Designing a nanobody against a DUF3841 protein

How does a binder cover a surface that is both greasy and charged? This site on the DUF3841 domain-containing protein of Limosilactobacillus fermentum mixes aromatic rings, which favor burial, with acidic side chains and loop backbone, which need polar partners once water is displaced. All structures and outcomes here are computed, and none has been checked by experiment.

Target sequence: MATPIWAWYWMNFQHRRPDFRMDRDFDDQVCMEIEIDEAQILLSDFENWHFVLNDWYLAKVSNEDDWNRQEAWFDQLPAARQTRVKERSWQQIFDITPAHGDWTRKGDCVQGCFWQLNRNQVRRAWRLRKGKRMVELGVPTLSK

Starting nanobody: EVQLVESGGGLVQAGGSLRLSCVASGIKFHYGYTAWYRQPPGNERDWVATIVRRNTAYADSVKGRFTVSRDNAKNTLYLQMNSLEPEDTATYYCWDLRHNIWGQGTLVTVSS

Folding the sequences together gives this model.
């Protein structure tokens, strides 16, 4: 299966352009603002996605005691059931409904996954430079 | 305002141990996704270890030698480093996913 393309949908509960000036990992890379049909993109919670990435059980919880109970329950399951329960728990990553609080920040950082990016979907682009202002690139250059 | 401050780095001989600390202010680590990264001299920043809730994960190069942990009462993230090798020489950083913030780093130098 082809590797999906990832993009930020929003950060810190808001649609805004990230500030990469202090992040060395993005130095001399290009940031693109894209517009994509909702039918072509799969949105998910960024933090909860890491549970899928690391093959961890994602307990559905509302507080610390729930976490302890749910994980203790999970640990007692036979191995085959653990696999099924864990994989089902990952469906929670698609619930991006914002939740604020000390115990959860669901919907804080939302990512999008899609498999094709066309030139006409790119609105703006910038070259990122550590510690410096981003340099906007021309859209006609990207559309060629 | 959120601030992460690493400490515990220093010079150690190969085979030795160090324990790094990262103290947070302005946020609570609690059960959020937090991680240790390291940047070897002249290289890019590499992932080392992650802790979120009770779950931990490690880079293959440190698995079995390093242990990440968290003390919520002290709001402190730890990295216990055992059996250190010269290749572990780097500036070590802690990172908090939710706020996308890094500490200033603490230098670990492992001599042969």
């Amino acid at each position: 299966m082809a590797t999906p393309i990832w993009a930020w949908y929003w950060m810190n509960f808001q649609h805004r352009r990230p500030d990469f000036r202090m992040d060395r990992d993005f130095d001399d890379q290009v940031c693109m603002e894209i517009e994509i049909d909702e039918a072509q993109i799969l949105l998910s919670d960024f933090e909860n996605w890491h549970f899928v990435l690391n093959d961890w059980y994602l307990a559905k919880v509302s507080n610390e005691d729930d976490w302890n109970r749910q994980e203790a329950w999970f640990d007692q399951l036979p191995a085959a059931r653990q696999t099924r329960v864990k994989e089902r728990s990952w469906q929670q990553i698609f619930d991006i409904t914002p939740a604020h609080g000390d115990w959860t920040r669901k919907g804080d950082c939302v990512q999008g996954c899609f498999w094709q990016l066309n030139r006409n979907q790119v609105r703006r682009a910038w070259r990122l430079r550590k510690g410096k202002r981003m340099v906007e690139l021309g859209v006609p250059t990207l559309s060629k | 305002e959120v601030q992460l401050v690493e400490s515990g780095g220093g010079l150690v001989q190969a085979g030795g141990s160090l324990r790094l600390s990262c103290v947070a202010s302005g946020i609570k680590f609690h059960y959020g996704y937090t991680a240790w990264y390291r940047q070897p001299p002249g290289n890019e920043r590499d992932w080392v270890a992650t802790i979120v809730r009770r779950n931990t994960a490690y880079a293959d190069s440190v698995k079995g030698r390093f242990t990440v942990s968290r003390d919520n009462a002290k709001n402190t993230l730890y990295l216990q480093m055992n059996s250190l090798e010269p290749e572990d020489t780097a500036t070590y950083y802690c990172w908090d996913l939710r706020h996308n913030i890094w500490g200033q780093g603490t230098l670990v130098t492992v001599s042969s």

Numbering runs sequentially along each chain, without an antibody scheme. Every change is to the binder. Each trial is compared with the baseline, the best design so far, beginning with the starting nanobody.

1. In CDR3, L97 lies against the target's F46 and E47, while N100 has no steady partner. Do L97Q and N100Q together make a better or a worse binder? A better one, by prediction, and the pair enters the baseline. Q97 keeps F46, and Q100 grazes the target's M11, N12 and C109. Binder Y31 trades its hydrogen bond to target E64 for a backbone bond with D102, and binder R98 bonds to the backbone of target G101. A closer fit to that loop may explain the gain, though neither change can be credited alone.

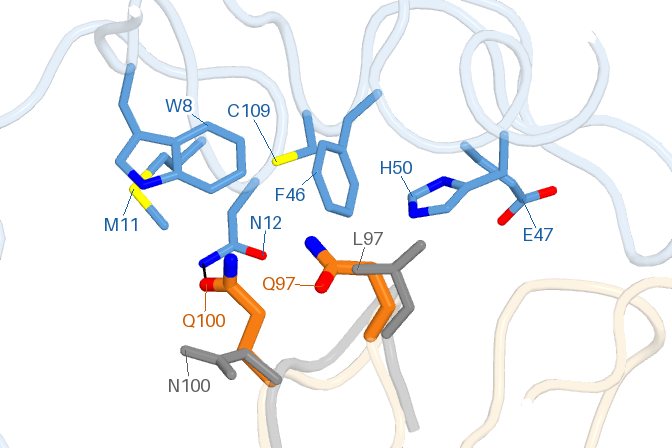
L97Q and N100Q near target F46, E47, M11, N12 and C109, with old side chains gray, new ones orange and target residues blue. Here and below, any dashes link polar atoms that lie close in one sampled model; the text goes by what most predictions agree on, which may be fewer bonds.

2. Y33 in CDR1 rests on target H50 and hydrogen-bonds through its backbone to E47. How does Y33Q compare with the baseline in predicted affinity? It falls far short and is dropped. No reliable binding arrangement emerges, so new contacts cannot be read. Plausibly, a flexible amide is a poor substitute for a broad ring against the histidine.

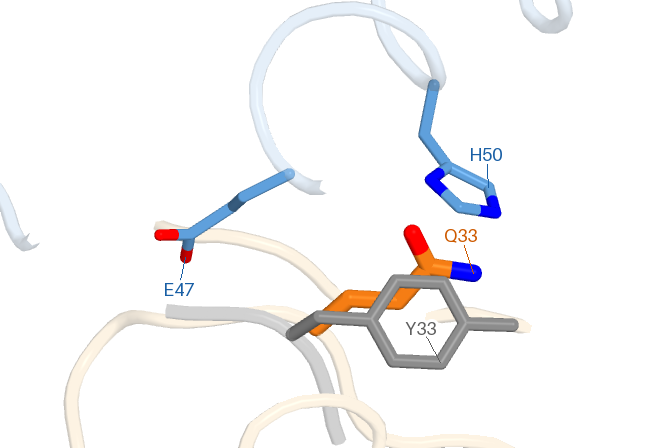
Y33Q beside target E47 and H50.

3. H30 in CDR1 only brushes target D102, and Q97 contacts F46. How does H30G with Q97R look for binding? Very poor: predicted binding deteriorates sharply, and the baseline stays. The model cannot place this binder with confidence. Glycine might loosen CDR1, or arginine might be unwelcome near the target's R105, but the two effects cannot be separated.

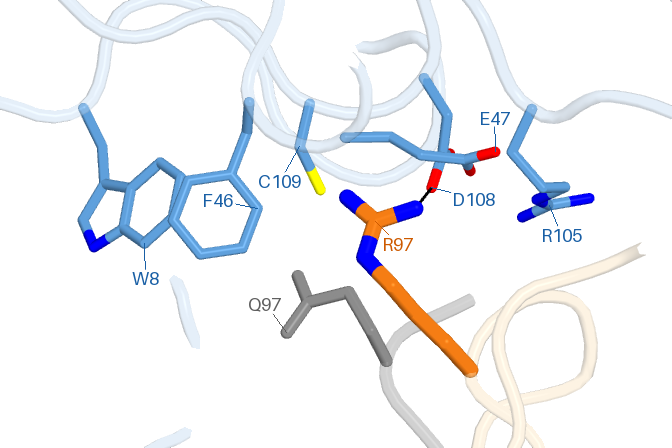
Q97R among target F46, E47, R105 and D108.

4. R54 in CDR2 forms a salt bridge with target E64, hydrogen-bonds to N68 and leans on W67. Does predicted binding drop with R54K? No, it climbs, and K54 joins the baseline. Lysine keeps the E64 and N68 links and touches W103. Binder R53 gains a hydrogen bond to target T104, and binder R45 no longer sits near the like-charged target R24. The slimmer side chain may keep the useful charge while letting its neighbor settle.

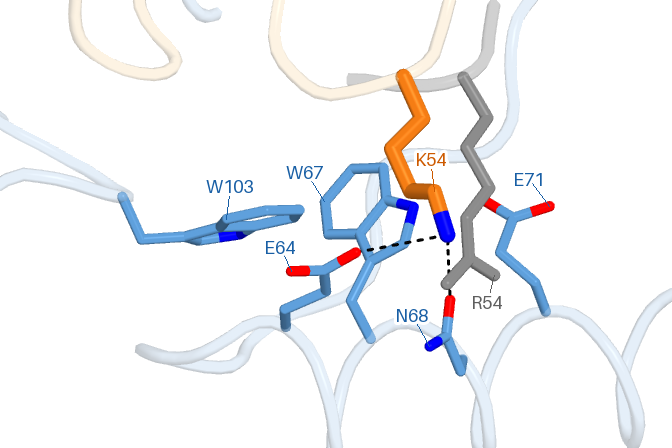
R54K with target E64, W67, N68 and W103.

5. V52 in CDR2 sits against the target's F51 and W56. Would V52I be a stronger or a weaker candidate? Stronger, the prediction suggests, so it is carried forward. Isoleucine keeps both rings and also reaches H50, while binder R53 picks up target V61. One extra carbon probably fills this aromatic patch more fully, enough to outweigh a new approach of framework E44 to the similarly acidic target D25.

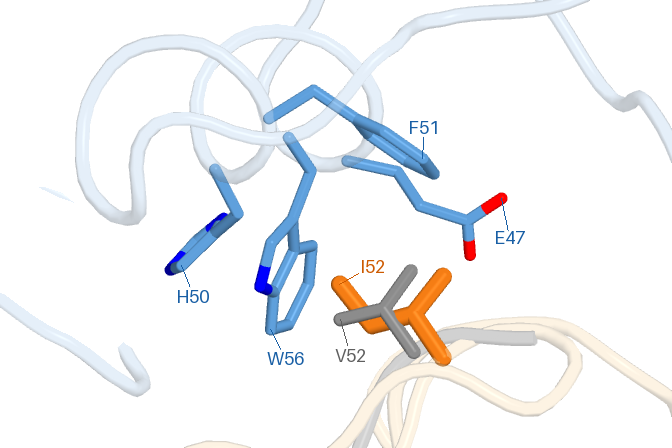
V52I against target H50, F51 and W56.

6. I52 now touches target H50, F51 and W56, and K54 pairs with E64 beside W67. Do I52Y and K54N make the binder better or worse? Much worse in the model, and both are discarded. The binder shifts: Y52 hydrogen-bonds to target E47, and N54 to N68 and E71. The E64 salt bridge goes, along with the backbone bonds from binder Y31 to D102 and Y33 to E47. Excess bulk at 52, lost charge at 54, or both could be responsible.

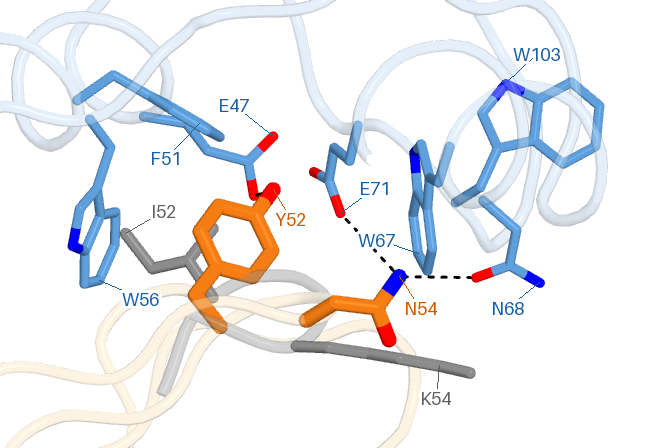
I52Y and K54N with target E47, F51, W56, N68 and E71.

7. R53 in CDR2 runs along target F51, V61, W67 and W103, hydrogen-bonding to T104 and to the backbone of A59 and W103. Where does R53G stand against the baseline? Its predicted affinity is lower, so arginine stays. Glycine makes only glancing contact with W103. Arginine seems to do double duty, offering a long surface to the rings and hydrogen-bond donors to the polar groups around them.

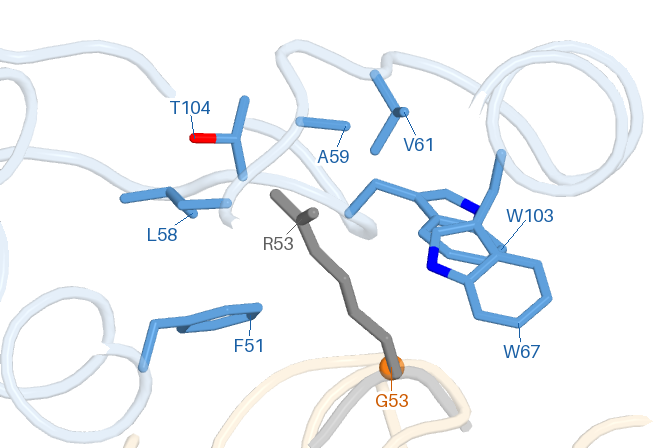
R53G amid target F51, A59, V61, W67, W103 and T104.

8. G32 in CDR1 lightly touches target E47 and D102, while R53 holds its network around W67 and W103. What is the outlook for G32M with R53Y? Poor; computed binding deteriorates greatly, and neither is kept. M32 meets target T104 and R105, and Y53 retains only F51 and W67. The binder moves, losing its salt bridges to E47 and E64 and the backbone bond to D102. Methionine may crowd a tight spot, but this trial alone cannot apportion the loss.

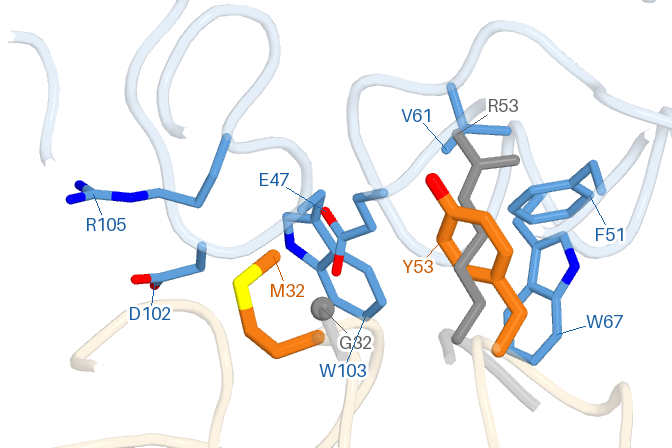
G32M and R53Y near target E47, F51, W67, D102 and R105.

9. Y31 in CDR1 lies on target D102 and W103, bonding backbone to backbone with D102. R98 in CDR3 makes a salt bridge with E47, bonds to the G101 and D102 backbone, and rests against the like-charged R105. Does binding drop with Y31I and R98L? Yes, steeply, according to the model, and the baseline stands. In a shifted complex, I31 touches W103 and L98 touches R105 and D108. Both positions lose their polar links, which likely held the binder against this loop.

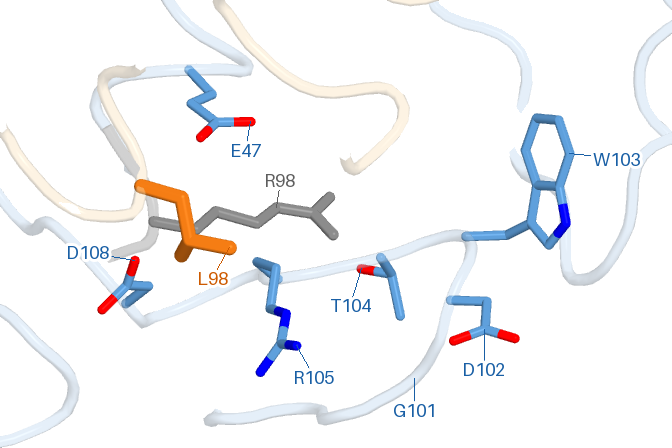
R98L with target E47, G101, D102, R105 and D108.

10. R53 spans the target's F51, V61, W67 and W103 and bonds to the surrounding loops. Is R53Y alone a stronger or a weaker candidate? Weaker, by prediction, and it is set aside. Y53 touches only W67, and the binder's Y31 backbone bond and K54 salt bridge vanish. A rigid ring apparently cannot reproduce arginine's reach and bonding. The loss is smaller than in trial 8, suggesting that G32M adds harm there.

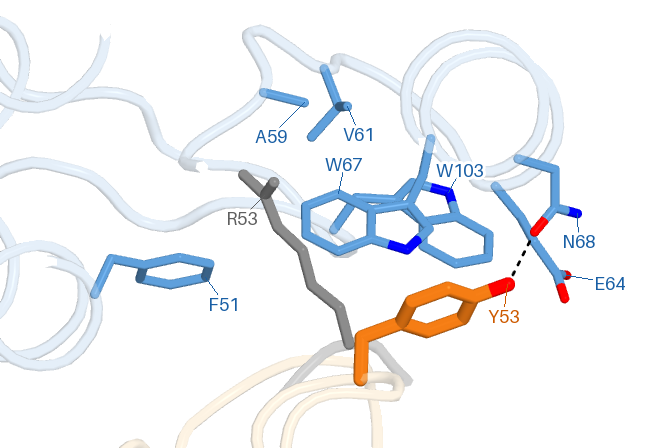
R53Y near target F51, V61, E64, W67 and W103.

11. R98 links target E47 to the backbone of G101 and D102. Does R98Y give a better or a worse binder? A worse one is predicted, so R98 remains. Tyrosine lies against target R105 without the charge repulsion, but makes none of arginine's polar links. New hydrogen bonds from binder H30 to D102 and Q100 to N12 do not compensate. The salt bridge and backbone bonds appear worth the price of a positive neighbor.

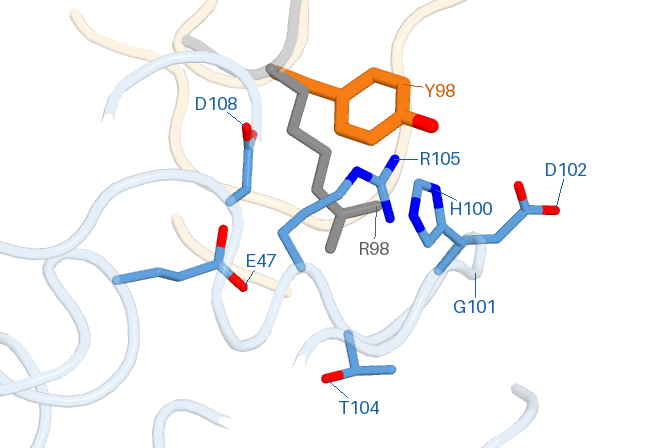
R98Y beside target E47, G101, D102 and R105.

12. Y33 contacts target H50 and E47, and R53 reaches across F51, V61, W67 and W103. How does Y33V with R53N measure up? It falls far below the baseline in predicted affinity and is rejected. V33 keeps H50 but loses the backbone bond to E47, while N53 touches only W67. The binder shifts and gives up its links to D102 and E64. Shortening both side chains probably leaves too little to hold it in position.

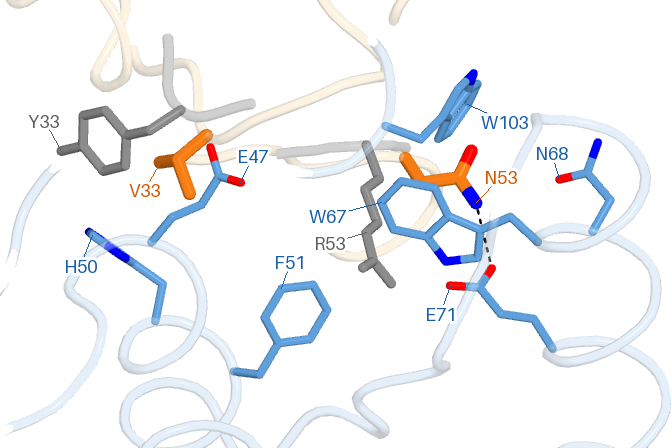
Y33V and R53N with target E47, H50, F51, W67 and W103.

13. Y33 sits on target H50 with its backbone bonded to E47, and Q97 meets F46. How do Y33L and Q97V look? Unfavorable: modelled binding declines, and the baseline is unchanged. L33 preserves the H50 contact and the bond, and V97 still meets F46, so the local contacts explain little. Binder R53 does lose V61 and its bond to the W103 backbone, hinting at a subtly poorer fit that cannot be pinned on either change.

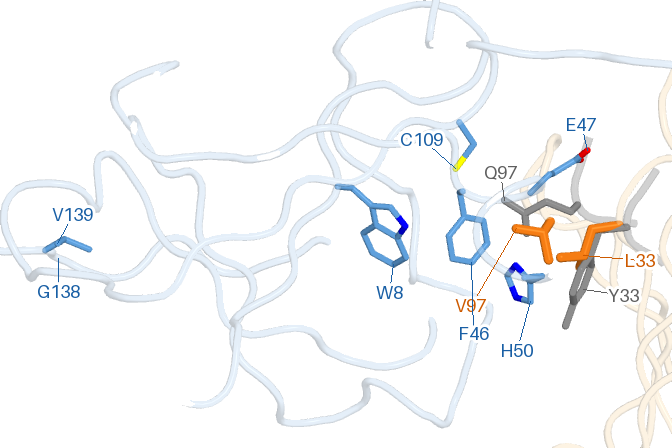
Y33L and Q97V near target F46, E47 and H50.

14. Y31 lies along target D102 and W103, with a backbone bond to D102. Does predicted binding drop with Y31E? No, it holds about steady, and without a gain the baseline keeps tyrosine. E31 maintains the same contacts despite bringing an acid beside D102, although binder R53 loses V61, W67 and T104. The key interaction here probably belongs to the main chain, which glutamate supplies too.

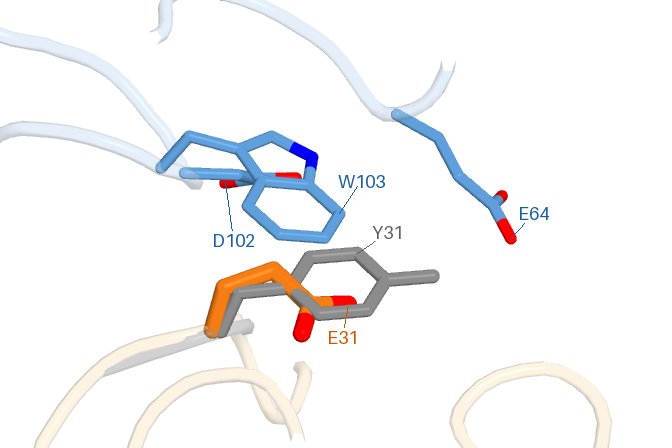
Y31E with target E64, D102 and W103.

15. R53 is enclosed by target F51, V61, W67 and W103, whereas Q100 just skims M11 and N12. Would R53G with Q100R be stronger or weaker? Weaker, the computation indicates, and it is not adopted. R100 settles against target M11 and C109, but G53 merely brushes W67. The result resembles R53G alone, so extra contact at the edge seems unable to replace the network at 53.

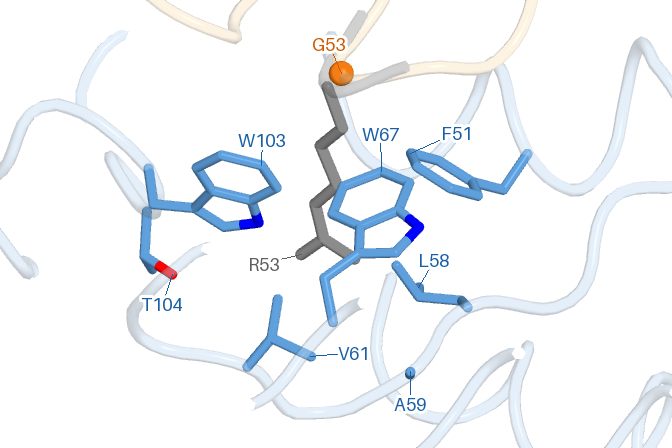
R53G near target F51, V61, W67 and W103.

16. A57 in CDR2 rests on target W56, and R53 bonds to A59, W103 and T104 among the nearby rings. Do R53Y and A57G make a better or a worse binder? A far worse one, as modelled, so both are left behind. Y53 touches W67 and W103 without hydrogen bonds, and G57 has only faint contact with target N54 and W56. Since R53Y alone costs less, A57G appears to deepen the loss, perhaps by removing a methyl from the tryptophan or by loosening the backbone.

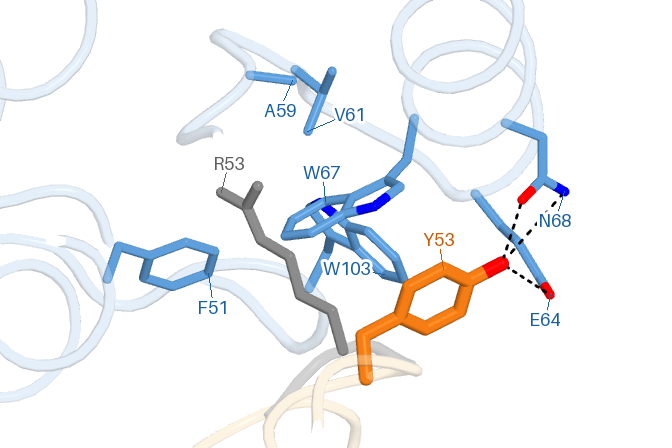
R53Y among target F51, A59, V61, W67 and W103.

17. Y31 contacts target W103 and D102, including their main-chain bond at D102. How does Y31F compare with the baseline? It matches closely in predicted affinity, and Y31 is retained. Phenylalanine preserves both contacts and the bond, so the hydroxyl appears dispensable. Together with Y31E, this suggests that backbone placement matters more here than side-chain identity.

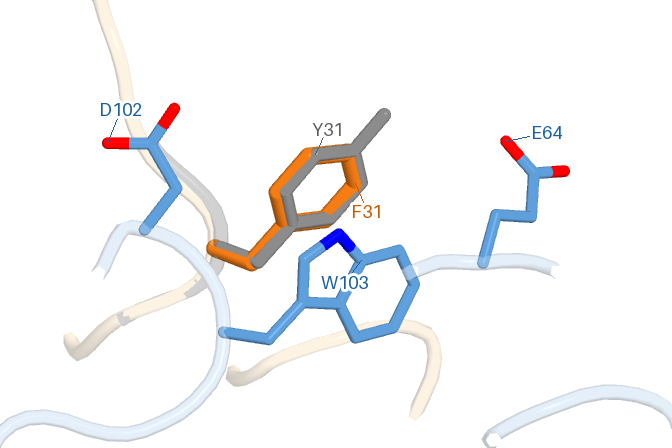
Y31F with target E64, D102 and W103.

18. Y33 engages target H50 and E47, while R98 pairs with E47 and bonds to G101 and D102. How does Y33V with R98K look for binding? Poor; predicted binding deteriorates, and the baseline holds. V33 touches E47 and H50 without the backbone bond. K98 stays beside the positive R105 but loses the salt bridge and loop bonds, and binder R53 pairs with E47 instead, giving up A59 and V61. Charge alone may be insufficient at 98, though Y33V could also contribute.

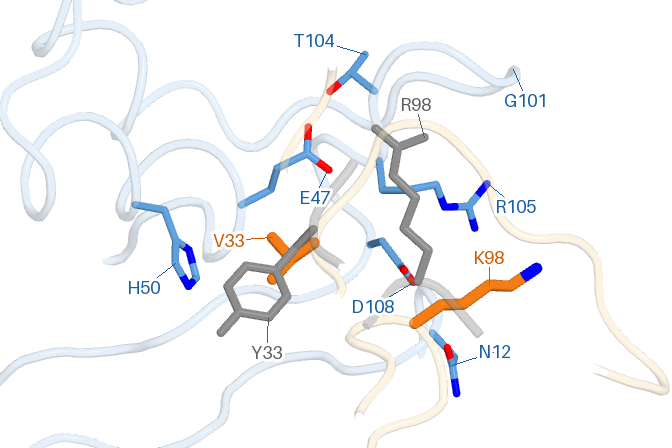
Y33V and R98K near target E47, H50, G101 and R105.

The best design overall is the baseline from trial 5, carrying V52I, R54K, L97Q and N100Q. It is predicted to bind far better than the start, with moderate confidence in the modelled interface.

Final nanobody: EVQLVESGGGLVQAGGSLRLSCVASGIKFHYGYTAWYRQPPGNERDWVATIIRKNTAYADSVKGRFTVSRDNAKNTLYLQMNSLEPEDTATYYCWDQRHQIWGQGTLVTVSS

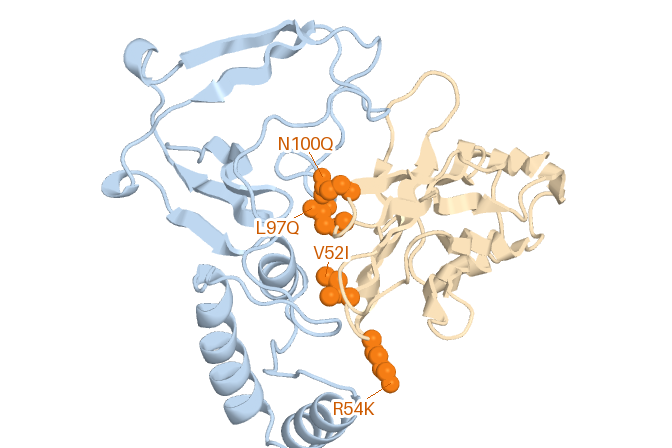
The whole final complex, with the target pale blue, the binder pale orange and side chains that differ from the start as orange spheres.

What does this target want from a binder? The predictions favor a CDR2 that fits closely against its aromatic residues: isoleucine at 52 for H50, F51 and W56, and arginine at 53 to lie along W67 and W103 while bonding to the nearby loops. Lysine at 54 suits target E64, and alanine at 57 appears useful against W56.

In the other binder loops, they favor tyrosine at 33 against target H50, and arginine at 98 to join E47 to the G101 and D102 backbone. Position 31 accepts tyrosine, phenylalanine or glutamate, each preserving the backbone bond to D102. Glutamines at 97 and 100 are favored as a pair.

The predictions argue against replacing R53, R98 or Y33 with any residue tried, and, less directly, against bulk at 32, glycine at 57, or tyrosine at 52 combined with an uncharged 54. Above all, they disfavor changes that shift the binder and sacrifice its existing backbone bonds and salt bridges, even when new contacts appear.